Scientist: The target is a Barstar family protein: MWAPYDSQGRAAWLDLTTRAWRVPTPRPDRSGGEYHLDGRFVTDVPGLHCAIAEALLGPGRYFGREWNAFKDCLCGGFGVAPPFTLTWHDSEVAHRALADVVEDPEGQLSYFEEIVQLLERRGVTVVLR

The starting nanobody, numbered sequentially along its chain, is: QVQLQESGGGLVQAGGSLRLSCAASGSIVSIRVVDWDRQAPGKQRELVATIYSKGRTNYADSVKGRFTISRDNAKNTVYLQMNSLKPEDTAVYYCNALIRSSEYGLRFYWGQGTQVTVSS

Colleague: All structures and outcomes here are computed, not measured.

Scientist: The binder's Phe108, in CDR3, rests against the target's Gln117, Glu120 and Arg121. Would dropping F108H mean missing a better binder?

Colleague: No, drop it; predicted binding declines sharply. Histidine keeps only Glu120, and the binder's Asn96 loses its hydrogen bond to Arg121. A polar ring probably suits the carbon stems of these helical residues less well.

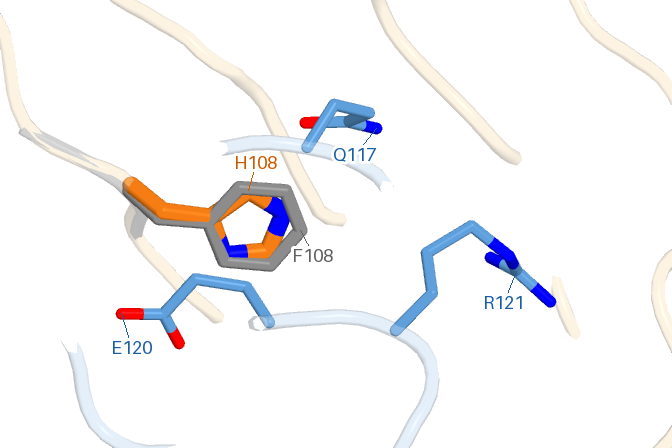
F108H is shown with the old side chain gray, the new one orange, and target Gln117, Glu120 and Arg121 blue. Each close-up shows one of several predicted models, with close polar atoms joined by dashes; the description keeps to bonds found in a majority of the models.

Scientist: True or false: F108I, replacing that same ring, changes binding very little.

Colleague: False; modelled binding deteriorates greatly, and no reliable pose emerges. Hydrophobicity alone seems insufficient, and isoleucine's branch beside the backbone may fit poorly.

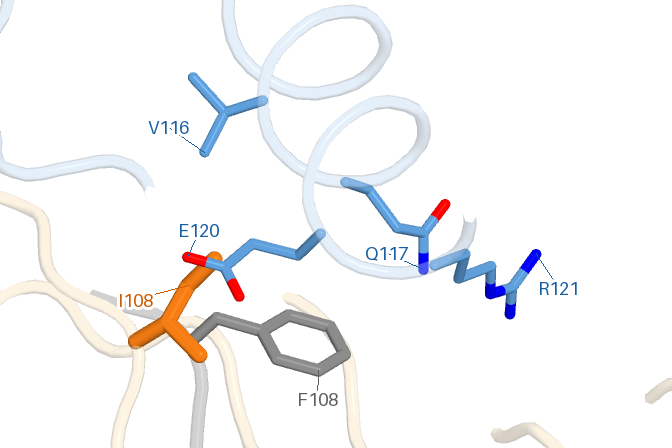
F108I is shown with target Val116, Gln117, Glu120 and Arg121.

Scientist: The binder's Asn96, in CDR3, hydrogen-bonds to target Arg121. Does N96E strengthen binding?

Colleague: No, predicted binding gets much weaker. Glutamate could in principle pair with arginine, but there is no dependable pose to explain the result.

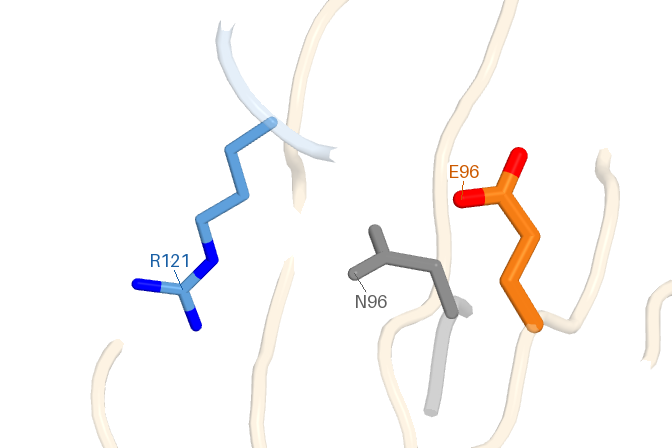
N96E is shown with target Arg121.

Scientist: In CDR2, Arg56 forms a salt bridge with target Asp104 and touches Gln108. Before I order R56Y, does it hurt binding?

Colleague: Yes, computed binding suffers badly. Tyrosine touches target Glu106 instead, and the binder's Asp37, Asn96 and Phe108 lose target Arg121, despite gains elsewhere. This acidic loop probably favors a positive charge.

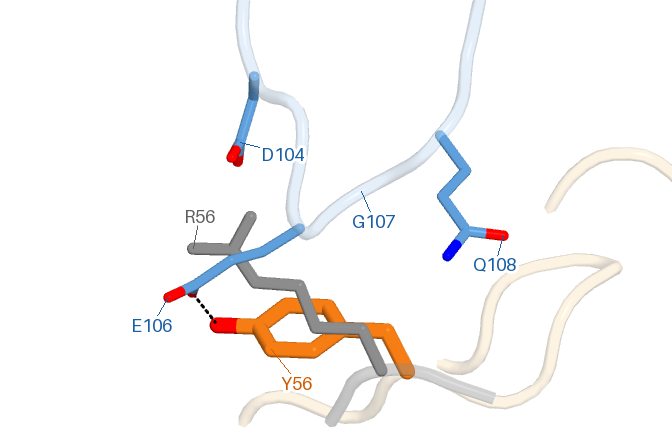
R56Y is shown with target Asp104, Glu106 and Gln108.

Scientist: In CDR1, Asp35 lies against target Arg121 in a salt bridge. Would D35P be a stronger or weaker candidate?

Colleague: Far weaker, the prediction suggests, with no trustworthy pose. Proline lacks a polar side chain and may distort the backbone.

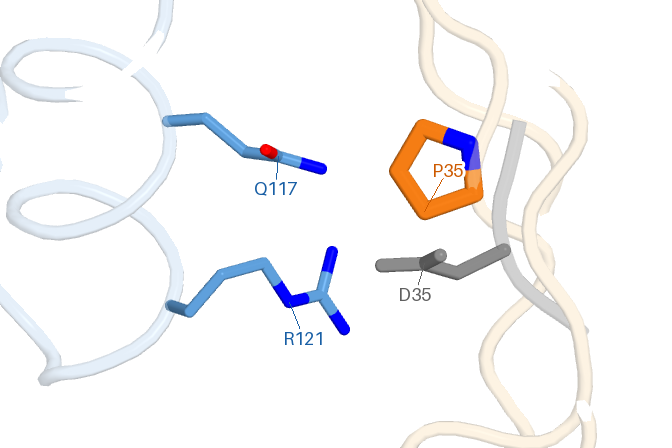
D35P is shown with target Gln117 and Arg121.

Scientist: Arg32, also in CDR1, pairs with target Glu113. If I skip R32L, am I missing a better binder?

Colleague: No, expected binding falls steeply. Leucine still touches Glu113 but cannot complement its charge, which probably matters. Several contacts with target Arg121 also disappear.

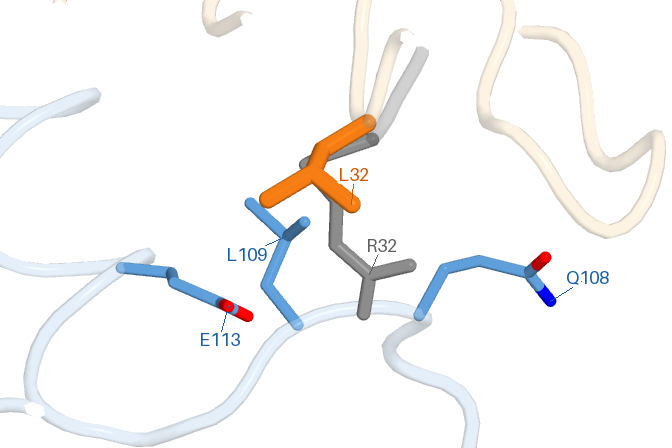
R32L is shown with target Gln108, Leu109 and Glu113.

Scientist: Ser53, in CDR2, only grazes target Gln108. True or false: S53Y makes little difference.

Colleague: False; predicted binding improves, and this becomes the template for subsequent swaps. Tyrosine lies against Gln108 and hydrogen-bonds to its backbone, while the binder's Gly55 backbone also bonds to that residue. The larger side chain apparently reaches a loop that serine hardly could.

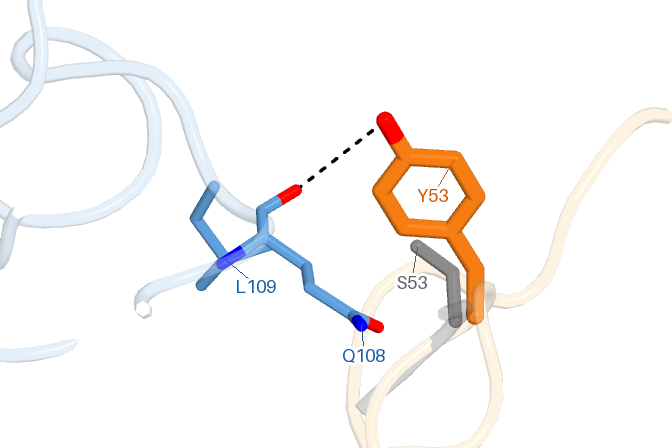
S53Y is shown with target Gln108 and Leu109.

Scientist: Next door, the binder's Lys54 touches target Gln108 and bonds to it through the backbone. Does K54R strengthen binding?

Colleague: No, modelled binding gets much weaker. Arginine retains both contacts, but binder Gly55 loses its bond to Gln108, and binder Trp110 leaves target Arg121. The local contacts don't explain so large a drop.

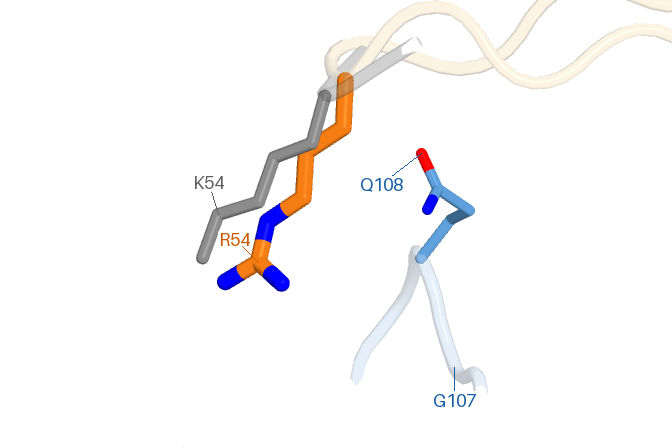
K54R is shown with target Gly107 and Gln108.

Scientist: With Tyr53 in the template, Phe108 still meets target Gln117, Glu120 and Arg121. Does F108H hurt here?

Colleague: Yes, predicted binding again suffers heavily. Histidine keeps Glu120 and hydrogen-bonds to Gln117, but it loses Arg121, as do binder Asn96 and Trp110. The new bond apparently cannot replace nonpolar packing.

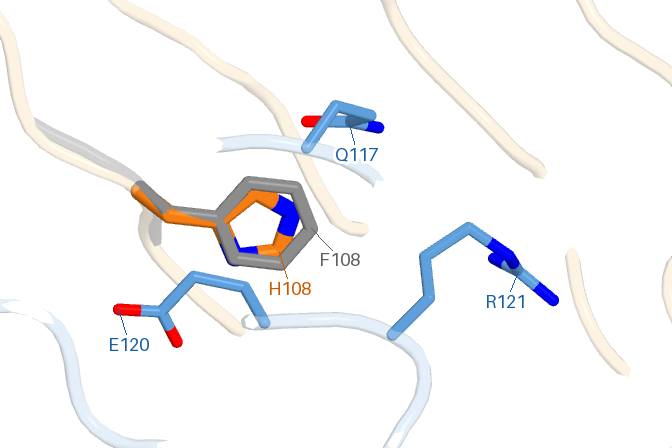
F108H is shown with target Gln117, Glu120 and Arg121.

Scientist: The template's Arg56 now pairs with target Asp104 and Glu106, also bonding to the latter's backbone. Would R56Y be stronger or weaker at this step?

Colleague: Much weaker, by prediction. Tyrosine leans on target Glu106 and Gln108 without the salt bridges or hydrogen bond, again suggesting that charge matters here.

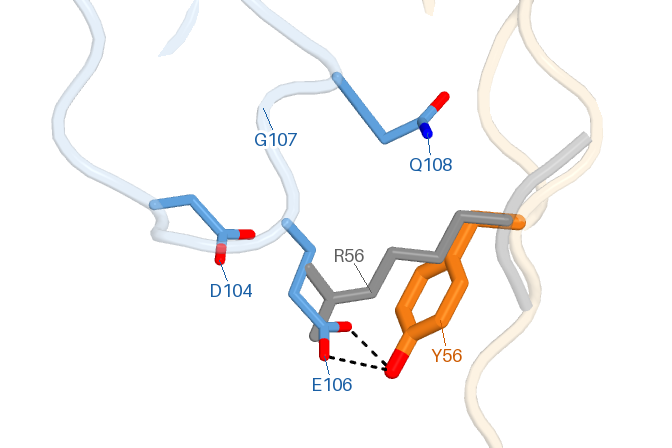
R56Y is shown with target Asp104, Glu106 and Gln108.

Scientist: N96D changes the binder asparagine that bonds to target Arg121. Would leaving it out cost me a better binder?

Colleague: No, computed binding declines sharply. Aspartate makes no lasting target contact, and the binder's framework Asp37 loses its salt bridge to Arg121. Both acids fare badly, perhaps because binder Asp35 and Asp37 already crowd that arginine with negative charge.

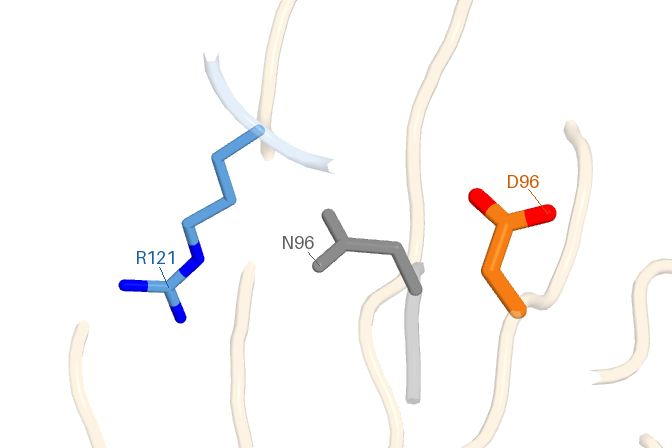
N96D is shown with target Arg121.

Scientist: Tyr52, in CDR2, sits against target Gln108 and Leu109. True or false: Y52G changes binding very little.

Colleague: False; predicted binding deteriorates severely, leaving the pose uncertain. Removing the ring probably takes away support for the target loop and loosens CDR2.

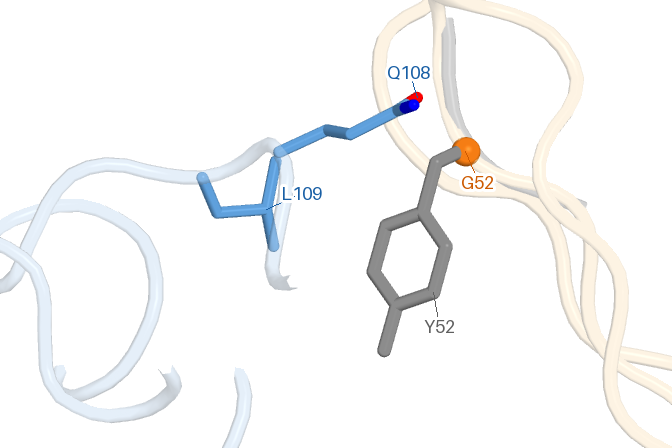
Y52G is laid onto the earlier design's pose, with target Gln108 and Leu109.

Scientist: Back to binder Phe108, against target Gln117, Glu120 and Arg121. Does F108L strengthen binding?

Colleague: Yes, modelled binding strengthens, and the swap joins S53Y in the template. Leucine keeps Glu120 and Arg121, and its backbone hydrogen-bonds to Glu120. Elsewhere, contacts are traded: binder Tyr52 gains target Gly107, while Tyr53 loses its hydrogen bond and Arg56 its bridge to target Asp104. Leucine may fit because it is nonpolar and branches farther out than isoleucine.

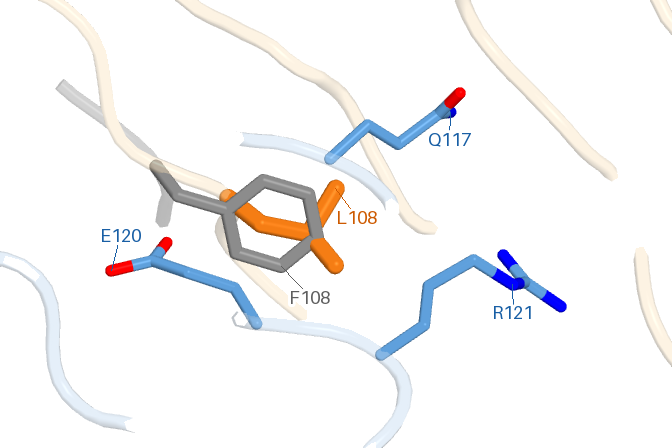
F108L is shown with target Gln117, Glu120 and Arg121.

Scientist: The template's Asp35 hydrogen-bonds to target Gln117 and pairs with Arg121. Before D35N goes on the order sheet, does it hurt?

Colleague: No, it is predicted to help, so the template takes it. Asparagine gives up the salt bridge but keeps Gln117, and binder Arg56 gains a bridge to target Glu106. With binder Asp37 already pairing with Arg121, a second acid may be unnecessary.

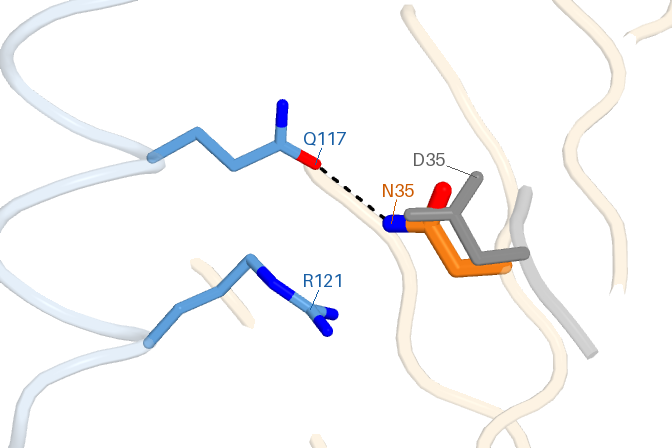
D35N is shown with target Gln117 and Arg121.

Scientist: Arg100, in CDR3, hydrogen-bonds to target His95. Would R100Y be stronger or weaker?

Colleague: Neither; predicted binding seems equivalent, and the template keeps arginine. Tyrosine rests against His95, perhaps making up for the lost bond.

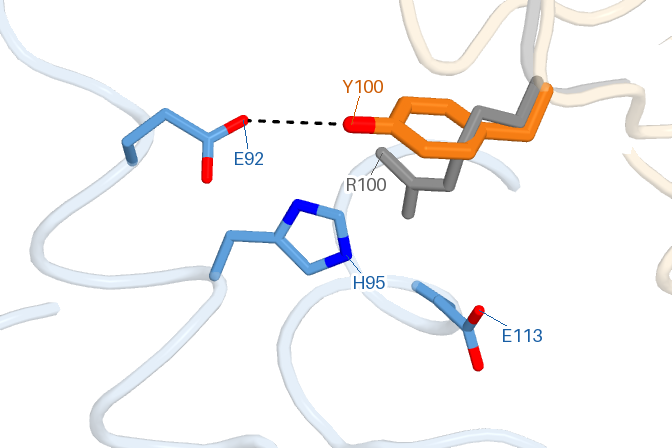
R100Y is shown with target Glu92, His95 and Glu113.

Scientist: The binder's Leu108 contacts target Glu120 and Arg121. Would dropping L108K mean missing a better binder?

Colleague: No, drop it; expected binding falls greatly. The pose shifts, lysine touches only Glu120, and binder Asp37 and Asn96 lose Arg121. A positive charge may be unwelcome beside that arginine.

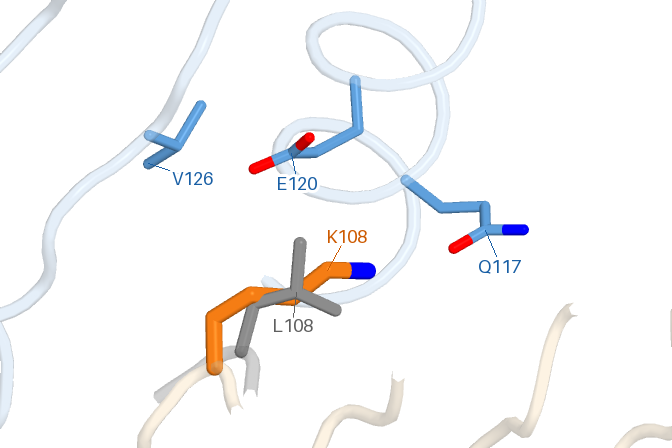
L108K is shown with the old binder laid onto the new pose, alongside target Gln117, Glu120 and Val126.

Scientist: Leu106, in CDR3, nestles against target Phe112, Glu113 and Val116. True or false: L106N changes little.

Colleague: False; computed binding deteriorates sharply, with no credible pose. A polar amide is probably a poor match for this largely hydrophobic patch of helix.

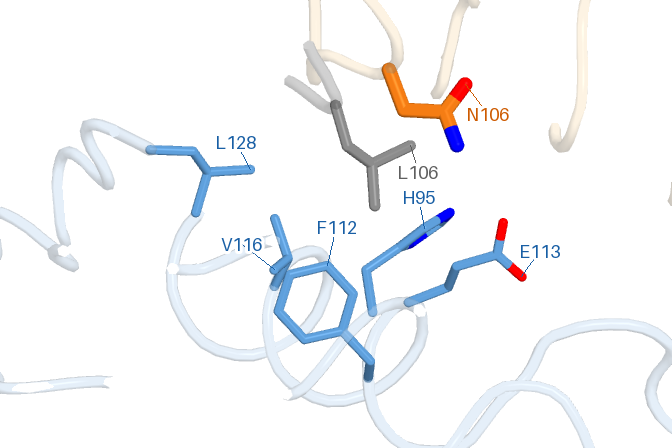
L106N is laid onto the earlier design's pose, with target Phe112, Glu113 and Val116.

Scientist: The template's Asn35 hydrogen-bonds to target Gln117. Does N35G strengthen binding?

Colleague: No, predicted binding gets weaker. Glycine makes no persistent target contact, suggesting that the amide's hydrogen bond is useful and that removing the charge is not the whole story.

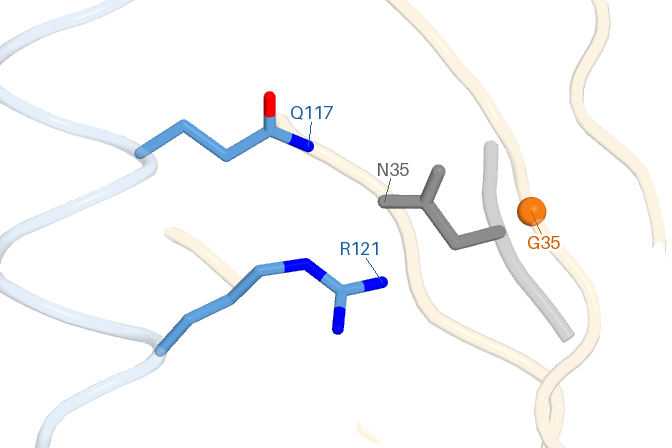
N35G is shown with target Gln117 and Arg121.

Scientist: Which design comes out best overall?

Colleague: D35N+S53Y+F108L, which is predicted to bind far better than the start and has a confidently modelled interface: QVQLQESGGGLVQAGGSLRLSCAASGSIVSIRVVNWDRQAPGKQRELVATIYYKGRTNYADSVKGRFTISRDNAKNTVYLQMNSLKPEDTAVYYCNALIRSSEYGLRLYWGQGTQVTVSS

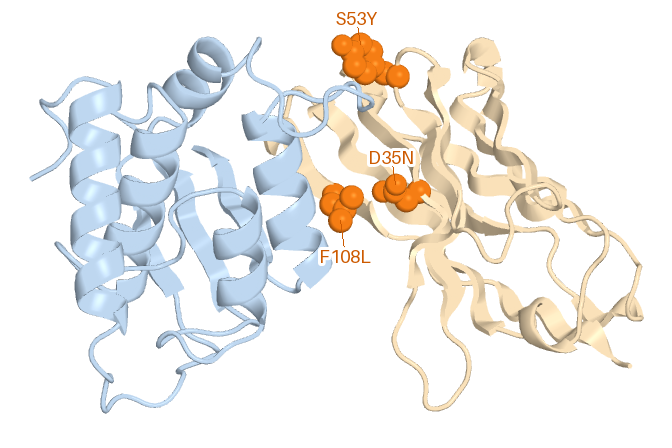
The final complex shows the target in pale blue and the binder in pale orange, with the side chains of D35N+S53Y+F108L as orange spheres.

Scientist: What does this target want from a binder?

Colleague: Along the target helix, the predictions favor well-shaped nonpolar side chains: binder Leu106 against Phe112 and Val116, and binder Leu108 against Glu120 and Arg121. They favor one acid, binder Asp37, for target Arg121, accompanied by neutral amides, with Asn96 bonding to that arginine and Asn35 to target Gln117.

They also favor positive charges at binder positions 32 and 56, facing target Glu113 and Glu106. Around the target's Gln108 loop, they prefer binder tyrosines at 52 and 53, with backbone hydrogen bonds from Lys54, Gly55 and Arg56. Binder position 100 tolerates either arginine or tyrosine.

In the binder, they argue against acids at 96, proline or glycine at 35, asparagine at 106, and histidine, lysine or isoleucine at 108. Removing the ring at 52 or the charge at 32 or 56 is also disfavored, as is the seemingly conservative arginine at 54.